# Editing an antibody Fv against prefoldin subunit alpha

The target was prefoldin subunit alpha from an Archaeoglobi archaeon, possibly a single domain of it: MEKNESLRALQLLASQAEAIVQQMNVIQGAISEARETIEAMKALEAPSEILYPLGSGVYLQGEVKSAENVLMSVGSGVVVKKSREDAISVLEERIKEMTKRLEELATRYNEISAEVEKIRAQLEEKK

The starting binder was an antibody Fv: VH: EVQLQQSGPELVKPGASVKISCKTSGYFFGYNYLYWVKQSLGKSLEWIGGNNPGLNTTTYKQFFKGKATLTVDKSSSTAYMELRSLTSEDSAVYYCARGNTLMNFAMDFWGQGTSVTVSS VL: DIVMTQSQKFMSTSVGDRVSVTCKSSQNLINFLAWYQQKPGQSPKALIYSISNRFSGVPDHFTGSGSGTDFTLTISNVQSADLAEYFCQQGFVRPLTFGGGTKLEIK

In silico complex, binder last:
Amino acid sequence: MEKNESLRALQLLASQAEAIVQQMNVIQGAISEARETIEAMKALEAPSEILYPLGSGVYLQGEVKSAENVLMSVGSGVVVKKSREDAISVLEERIKEMTKRLEELATRYNEISAEVEKIRAQLEEKK
Amino acid sequence: EVQLQQSGPELVKPGASVKISCKTSGYFFGYNYLYWVKQSLGKSLEWIGGNNPGLNTTTYKQFFKGKATLTVDKSSSTAYMELRSLTSEDSAVYYCARGNTLMNFAMDFWGQGTSVTVSS
Amino acid sequence: DIVMTQSQKFMSTSVGDRVSVTCKSSQNLINFLAWYQQKPGQSPKALIYSISNRFSGVPDHFTGSGSGTDFTLTISNVQSADLAEYFCQQGFVRPLTFGGGTKLEIK
Repeated sequence: MEKNESLRALQLLASQAEAIVQQMNVIQGAISEARETIEAMKALEAPSEILYPLGSGVYLQGEVKSAENVLMSVGSGVVVKKSREDAISVLEERIKEMTKRLEELATRYNEISAEVEKIRAQLEEKK
Repeated sequence: EVQLQQSGPELVKPGASVKISCKTSGYFFGYNYLYWVKQSLGKSLEWIGGNNPGLNTTTYKQFFKGKATLTVDKSSSTAYMELRSLTSEDSAVYYCARGNTLMNFAMDFWGQGTSVTVSS
Repeated sequence: DIVMTQSQKFMSTSVGDRVSVTCKSSQNLINFLAWYQQKPGQSPKALIYSISNRFSGVPDHFTGSGSGTDFTLTISNVQSADLAEYFCQQGFVRPLTFGGGTKLEIK
């Protein structure tokens, strides 16, 4: 009776928490990619040789002729030329926004965790 | 790739204190628990307690409340355990491990362990 | 505190055998039961959560079963790499507690 209601509640909470973790994983991946891109831009020198991947382990040789400016996607299919410094600043701001989103999701996940602990305590009392 | 990297071995005198670190990477340090576990030579594993950094909460097994102090530094994604008033009974390997709510608080990732040896 | 009992401290088996490690809890755990493997000189490694779910990368010759207060880790087709100590753990109530361990020897 009450045990079955508590087990259903635990299952529902687990489903909600799983959805939150999936969202956090996507955002963490985006943050990691943005950080790697910042480091690559900081380390980029010109002129320098590069390998352009075609896929399946096949590469073209190329050359970076200038590293002062980059082309940056800003949404809706729009690509904008920016200085390397400005592009880094944009990515740093995107990381801040994504980190704030992670904090919000983590708060919700932890609230679910606290509710699981509460249900567990109720079940222990009834034995 | 979740990783928990602990500080190195400690050899200490009775009565001293030691502080062990556990640096996390590969996940957001703001959710789940980070637990500490003691393993004395030839003995089982004993849960000490842990932190949930996102909730700013700390929990202890009652026995360890006077022995261990568990803290976190969110800016470095690092957890700490300080053991005080050390005796030979505190000689053990100490692990940090992540408790996972989705896995019914199973410890899905473990640090490599930190050996603490208390000798006169 | 929930007492977790692994009645066999040592088990000896041969490559290719099927072995069962048992764990008994002093209270109903629902499904808050996990298994760990600890090889000599290493930290514990997560094997099973919620009675029967394998962690990623765990070979399928490890299976978990049981309910309530009685739980089993079964190792089918034992391999030499399975030489380890196995611990059960309850996640139901604090303090979290472990079984005393079962050392599996391969003869």

Every structure and outcome here was computed rather than measured, with effects on binding inferred by scoring the interfaces of modelled complexes. Numbering runs sequentially along each chain. Antibody residues are labelled heavy or light, and all others belong to the target.

The site was almost entirely helical and joined two stretches of the target, roughly K3 to Q28 and L102 to K127. At one end, heavy F28 and heavy Y31 of CDR-H1 covered a patch including M24, L102, A106 and Y109. In the middle, heavy L102 of CDR-H3 rested on A14, A17 and Y109. At the other end, CDR-L3 met the charged residues E117, R120 and E124.

## 1. Heavy F28I

The first step replaced the aromatic ring of heavy F28, which lay against target L102, E103 and A106, with a smaller, branched isoleucine. The variant was predicted to bind worse, and the starting Fv remained the working design.

No reliable pose emerged, so the new contacts were unknown. Since both side chains are hydrophobic, the ring's reach or flat shape may have been what mattered.

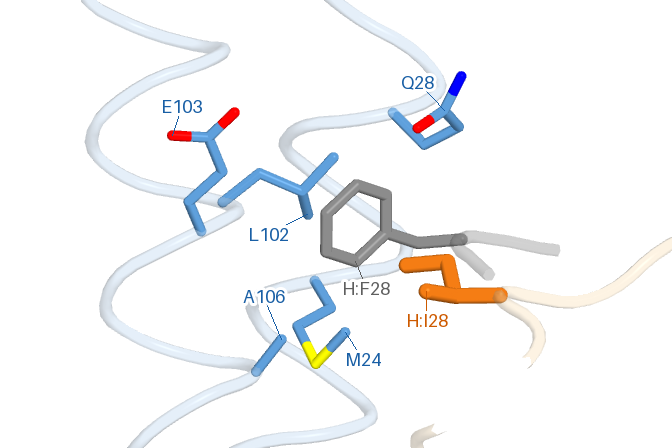
Heavy F28I is shown near target M24, Q28, L102, E103 and A106, with the old side chain gray, the new one orange and target residues blue. Throughout, dashed lines are the polar contacts of just the one model drawn; a bond that most other predictions lack is treated as absent in the text.

## 2. Heavy F105L

Heavy F105 in CDR-H3, which touched E117 and R120, became leucine. This Fv was a better predicted binder and became the working design.

The leucine kept the contact with R120, and the whole pose shifted. Heavy F28 left E103 and A106 for N25 and Q28, heavy Y31 gained a backbone hydrogen bond to Y109, and heavy G30 lost its bond to N110. A smaller side chain beside the charged residues may have let the Fv settle more comfortably.

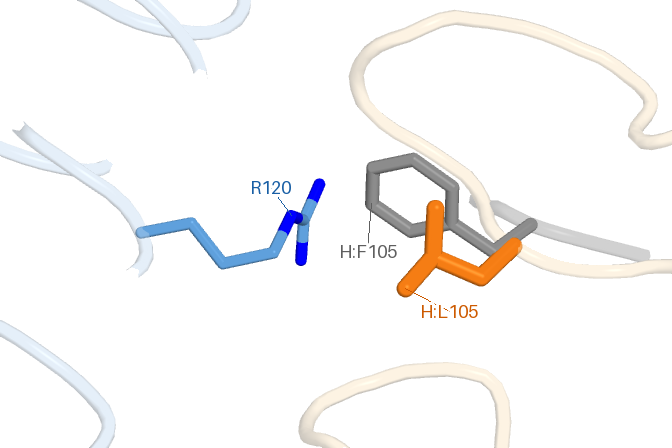
Heavy F105L is shown beside target R120, with the old binder laid onto the new pose.

## 3. Heavy L55M

Heavy L55 in CDR-H2 sat against N110, S113 and A114 and was exchanged for methionine. The result was inferior by the score, so the leucine stayed.

Methionine touched the same three residues, while heavy L102 lost its contact with S113. These small differences explained little, although a flexible methionine may cost more to hold in place than a compact leucine.

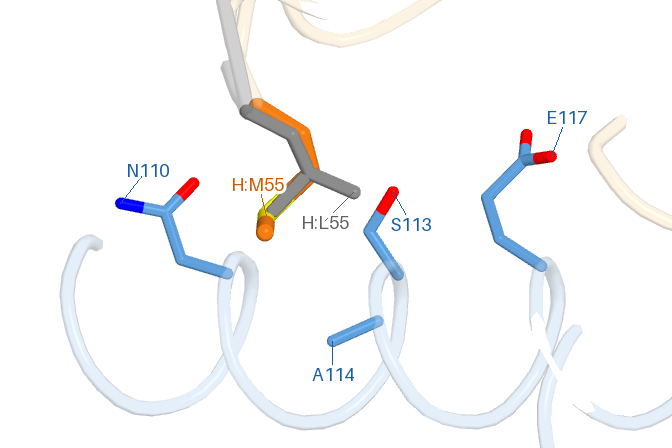
Heavy L55M is shown with target N110, S113, A114 and E117.

## 4. Heavy F28N + heavy N32Y

Heavy F28, now against M24, N25 and Q28, became a small polar asparagine, while heavy N32, which only grazed Y109, became tyrosine. The pair was predicted to bind far worse and was dropped.

The complex could not be modelled with confidence. Removing the ring at heavy position 28 was a plausible cause, as in step 1, but the bulky tyrosine could also have crowded the loop.

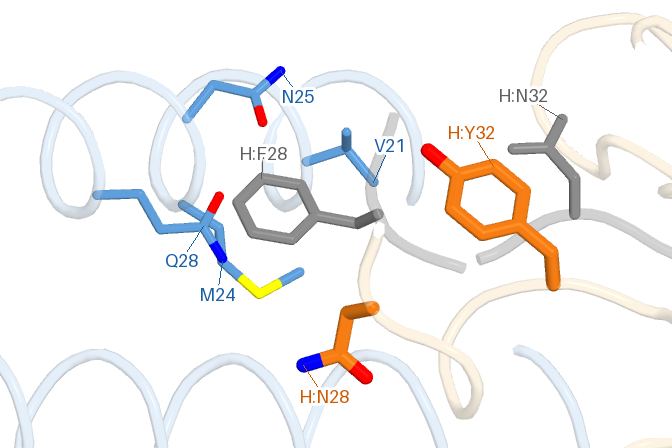
Heavy F28N + heavy N32Y is shown with target V21, M24, N25 and Q28.

## 5. Heavy Y33K + heavy N104G

Lysine replaced heavy Y33, which leaned on E117 and hydrogen-bonded to it, and glycine replaced heavy N104, which brushed R120. The variant was expected to be a much weaker binder, and neither edit was kept.

Its pose was too uncertain to interpret. Lysine might seem a natural partner for E117, but it also brought positive charge toward R120 and removed a ring. Glycine may separately have loosened CDR-H3.

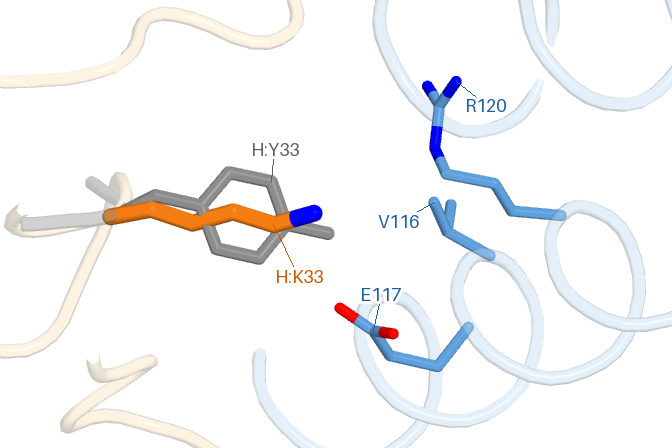
Heavy Y33K is shown near target V116, E117 and R120, with the variant laid onto the earlier design's pose.

## 6. Light V93P

Light V93 in CDR-L3, in contact with E124 and K127, was changed to proline. This made a far poorer predicted binder, leaving the working design unchanged.

No dependable placement was found. Proline restricts the backbone and lacks an amide hydrogen, so it may have distorted the loop that presented light F92 and light R94 to the target.

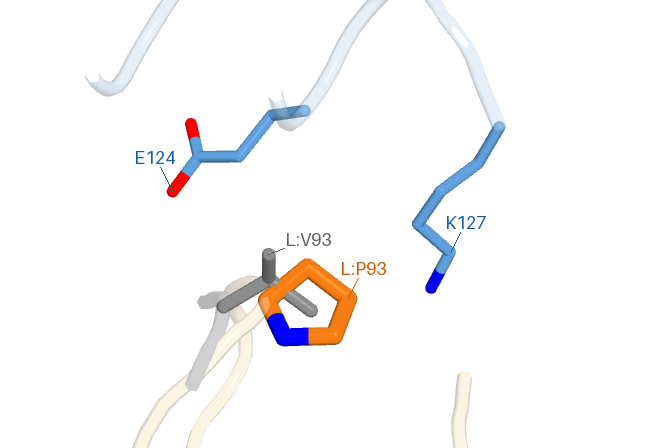
Light V93P is shown near target E124 and K127, with the variant laid onto the earlier design's pose.

## 7. Light I30D + light V93I

Light I30 in CDR-L1, which touched L7, became aspartate, and light V93, still against E124 and K127, became isoleucine. The combination was superior by the score, and both edits entered the working design.

The aspartate still touched L7, while the isoleucine lay against L123 and E124. Its extra carbon may have improved hydrophobic packing, and the aspartate may have suited the positive charge of target K3 in that region. Neither edit was tested alone.

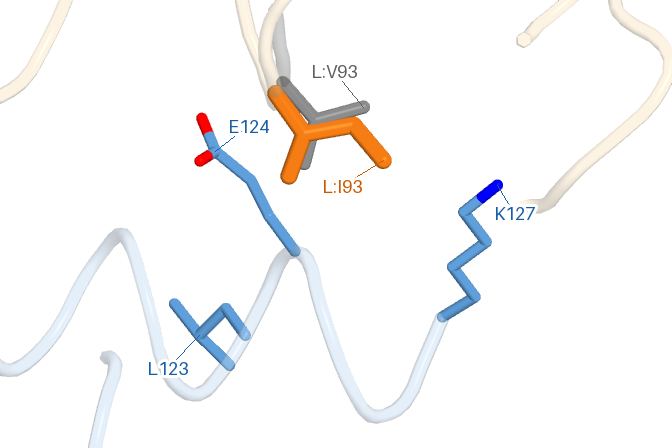
Light V93I is shown with target L123, E124 and K127.

## 8. Heavy L102V + light R94A

This step shortened heavy L102 to valine and light R94 to alanine. The leucine had contacted Y109, S113 and V116 and made a backbone hydrogen bond to R120. The arginine had formed salt bridges with E117 and E124, despite lying near the like charge of R120. The variant was predicted to bind far worse and was set aside.

There was no trustworthy pose to inspect. Alanine cannot form salt bridges and valine has less reach than leucine, so either edit could have been responsible.

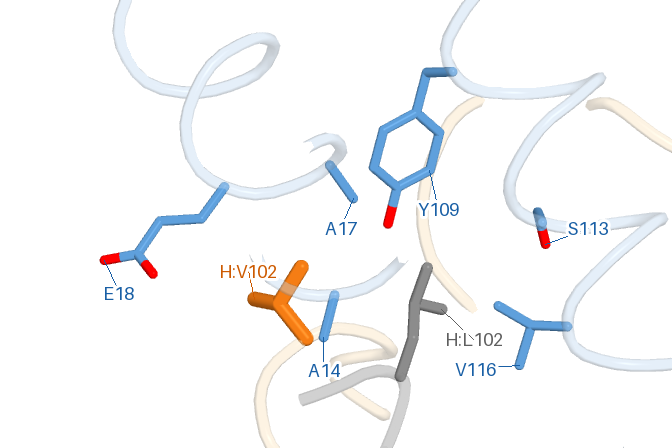
Heavy L102V is shown among target A14, A17, E18, Y109, S113 and V116.

## 9. Heavy G54F + light R94Y

Heavy G54, in faint contact with N110, became phenylalanine, while light R94, the partner of E117 and E124, became tyrosine. This Fv was far inferior by the score and was not carried forward.

The phenylalanine lay against Y109 and N110. The tyrosine kept a backbone hydrogen bond to E124, but both salt bridges disappeared. E117 also lost heavy Y33 and instead met heavy N52 and heavy L55. The missing charge pairing was a likely cause, though replacing a loop glycine could have added strain.

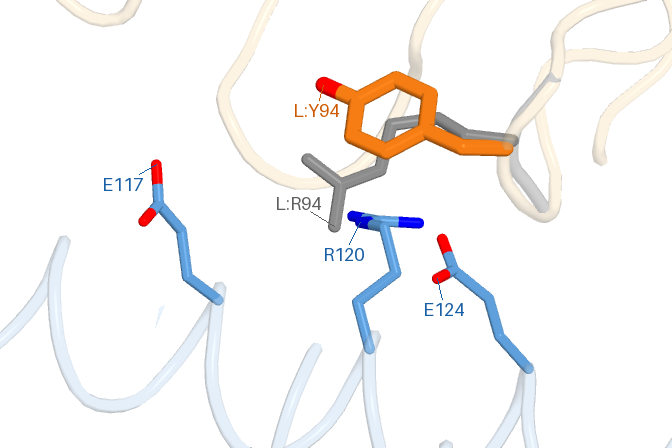
Light R94Y is shown with target E117, R120 and E124.

## 10. Heavy Y31A + heavy M103Y

Heavy Y31, which covered M24 and Y109 and made a backbone hydrogen bond to the latter, was trimmed to alanine. Heavy M103, which touched L10 and Q11 and bonded to R120 through its backbone, became tyrosine. The result was expected to be a stronger binder and became the working design.

The alanine still touched Y109, and the tyrosine kept the methionine's contacts while adding A14. Heavy F28 regained target L102 and A106 and traded its packing against N25 for a backbone hydrogen bond. The new ring may have covered the helix more fully, or the alanine may have made room for heavy F28. Their contributions could not be separated.

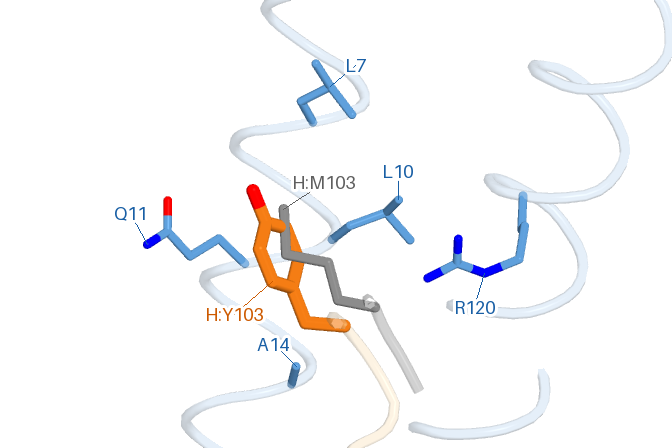
Heavy M103Y is shown with target L7, L10, Q11, A14 and R120.

## 11. Heavy G30N + heavy L34I

Asparagine replaced heavy G30, which skimmed Y109 and N110, and isoleucine replaced heavy L34, which had no consistent target contact. Predicted binding was about the same, so the working design stood.

The asparagine only grazed Y109, and the isoleucine still lacked a lasting contact. Elsewhere, heavy F28 exchanged A106 for Q28, heavy A31 gained a backbone hydrogen bond to Y109, and heavy L102 lost A17. Such small gains and losses may have cancelled.

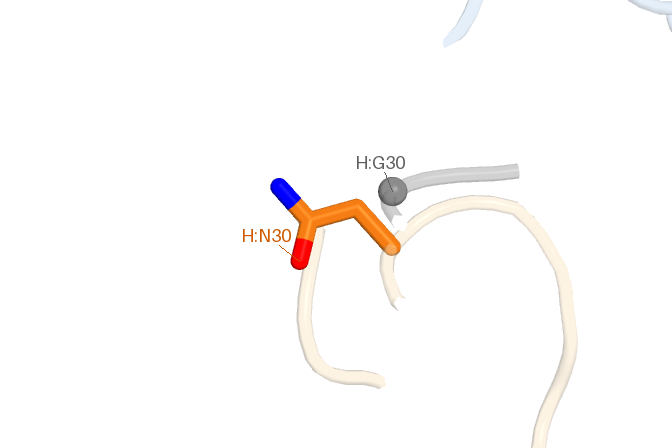
Heavy G30N is shown, with no target residue close enough to be drawn.

## 12. Heavy Y27H + heavy Y103D

Heavy Y27, at the fringe of N25 and Q28, became histidine, and heavy Y103, spread over L10, Q11 and A14, became aspartate. The variant was a poorer predicted binder, and both tyrosines were retained.

The histidine remained marginal. The aspartate kept L10, A14 and the backbone bond to R120 but lost Q11. Placing a short, charged group on a largely nonpolar patch was the likelier cost, although the histidine could not be ruled out.

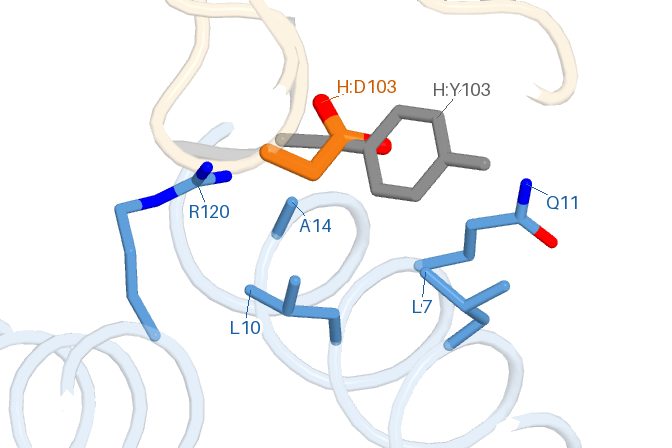
Heavy Y103D is shown with target L7, L10, Q11, A14 and R120.

## 13. Light I93K

Light I93, by now resting on E124 alone, was changed to lysine. The two designs were about equal by the score, and isoleucine stayed.

The lysine kept the E124 contact and added a hydrogen bond to the backbone of K126. Such a bond probably gains little at the edge of a site, where water competes. Taken with steps 6 and 7, this suggested a position that tolerated different side chains but not proline's backbone constraint.

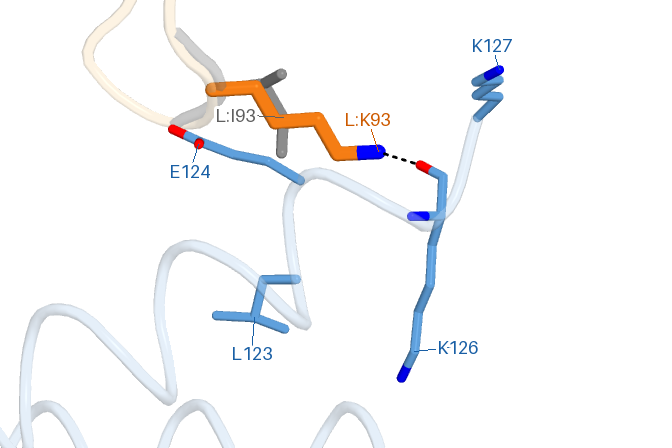
Light I93K is shown with target L123, E124, K126 and K127.

## 14. Heavy Y33F + light D30Y

Heavy Y33, hydrogen-bonded to E117, lost its hydroxyl group, while light D30, now scarcely reaching L7, became tyrosine. The variant was predicted to bind about as well, and the working design was kept.

The phenylalanine made no persistent target contact. The new tyrosine lay against K3 and L7, while light F92 lost K3. Either the hydrogen bond to E117 was worth little, or the new packing offset its loss.

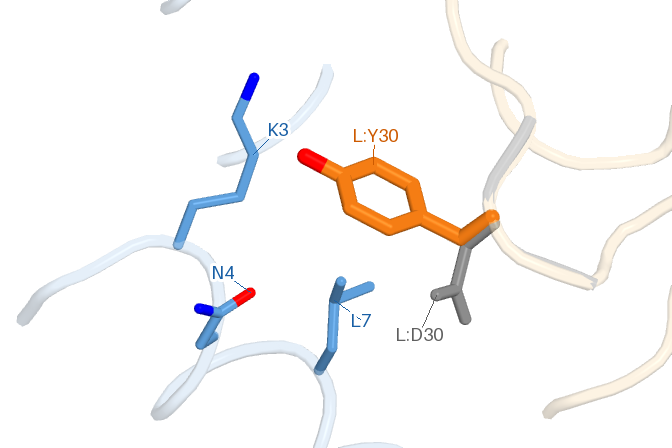
Light D30Y is shown with target K3, N4 and L7.

## 15. Light F92R + light R94I

Light F92, which touched K3 and made a backbone hydrogen bond to R120, became arginine. Light R94, which bridged E117 and E124 and lay against R120, became isoleucine. This Fv was expected to be a much weaker binder and was discarded.

The modelling gave no convincing pose. The loop's net charge was unchanged, but its arginine had moved from a position facing two glutamates to one near K3 and R120, plausibly exchanging attraction for repulsion.

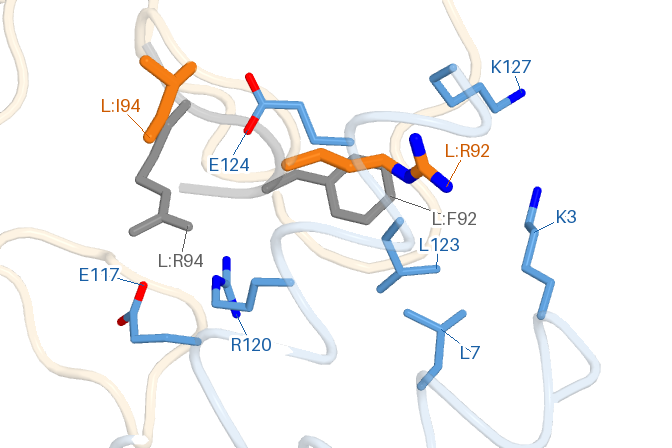
Light F92R + light R94I is shown with target K3, L7, E117, R120, L123, E124 and K127.

## The resulting design

The best design overall was the one reached in step 10: VH: EVQLQQSGPELVKPGASVKISCKTSGYFFGANYLYWVKQSLGKSLEWIGGNNPGLNTTTYKQFFKGKATLTVDKSSSTAYMELRSLTSEDSAVYYCARGNTLYNLAMDFWGQGTSVTVSS VL: DIVMTQSQKFMSTSVGDRVSVTCKSSQNLDNFLAWYQQKPGQSPKALIYSISNRFSGVPDHFTGSGSGTDFTLTISNVQSADLAEYFCQQGFIRPLTFGGGTKLEIK

It carried heavy Y31A + M103Y + F105L and light I30D + V93I. It was predicted to bind far better than the starting Fv, with moderate confidence in the modelled interface.

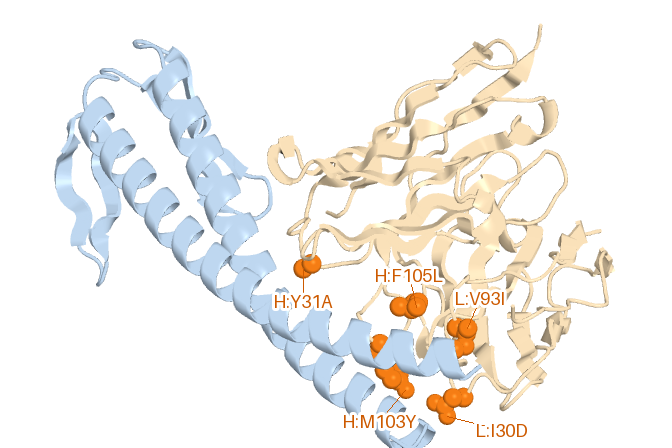
The whole final complex is shown with the target pale blue, the binder pale orange and the side chains that differ from the start as orange spheres.

## What this target wants from a binder

At the centre of the site, the predictions favored a hydrophobic CDR-H3 spanning both helical stretches. Heavy L102 covered A14, A17, Y109, S113 and V116, and heavy Y103 covered L10, Q11 and A14. Beside R120, leucine was preferred to phenylalanine at heavy 105. R120 itself was held by backbone hydrogen bonds from heavy L102, heavy Y103 and light F92.

Around this core, they favored an aromatic ring at heavy 28 against target M24, L102 and A106, and leucine over methionine at heavy 55. They also favored arginine at light 94 to pair with E117 and E124. Every variant lacking it was a far poorer predicted binder, although each carried a second edit. Light 30, light 93 and heavy 30 appeared more permissive, and alanine sufficed at heavy 31.

The predictions argued most directly against removing the ring at heavy 28 or placing proline at light 93. On the less certain evidence of paired edits, they also discouraged neutralizing light 94, shortening heavy 102, putting an acid at heavy 103, and adding positive charge at heavy 33 or light 92.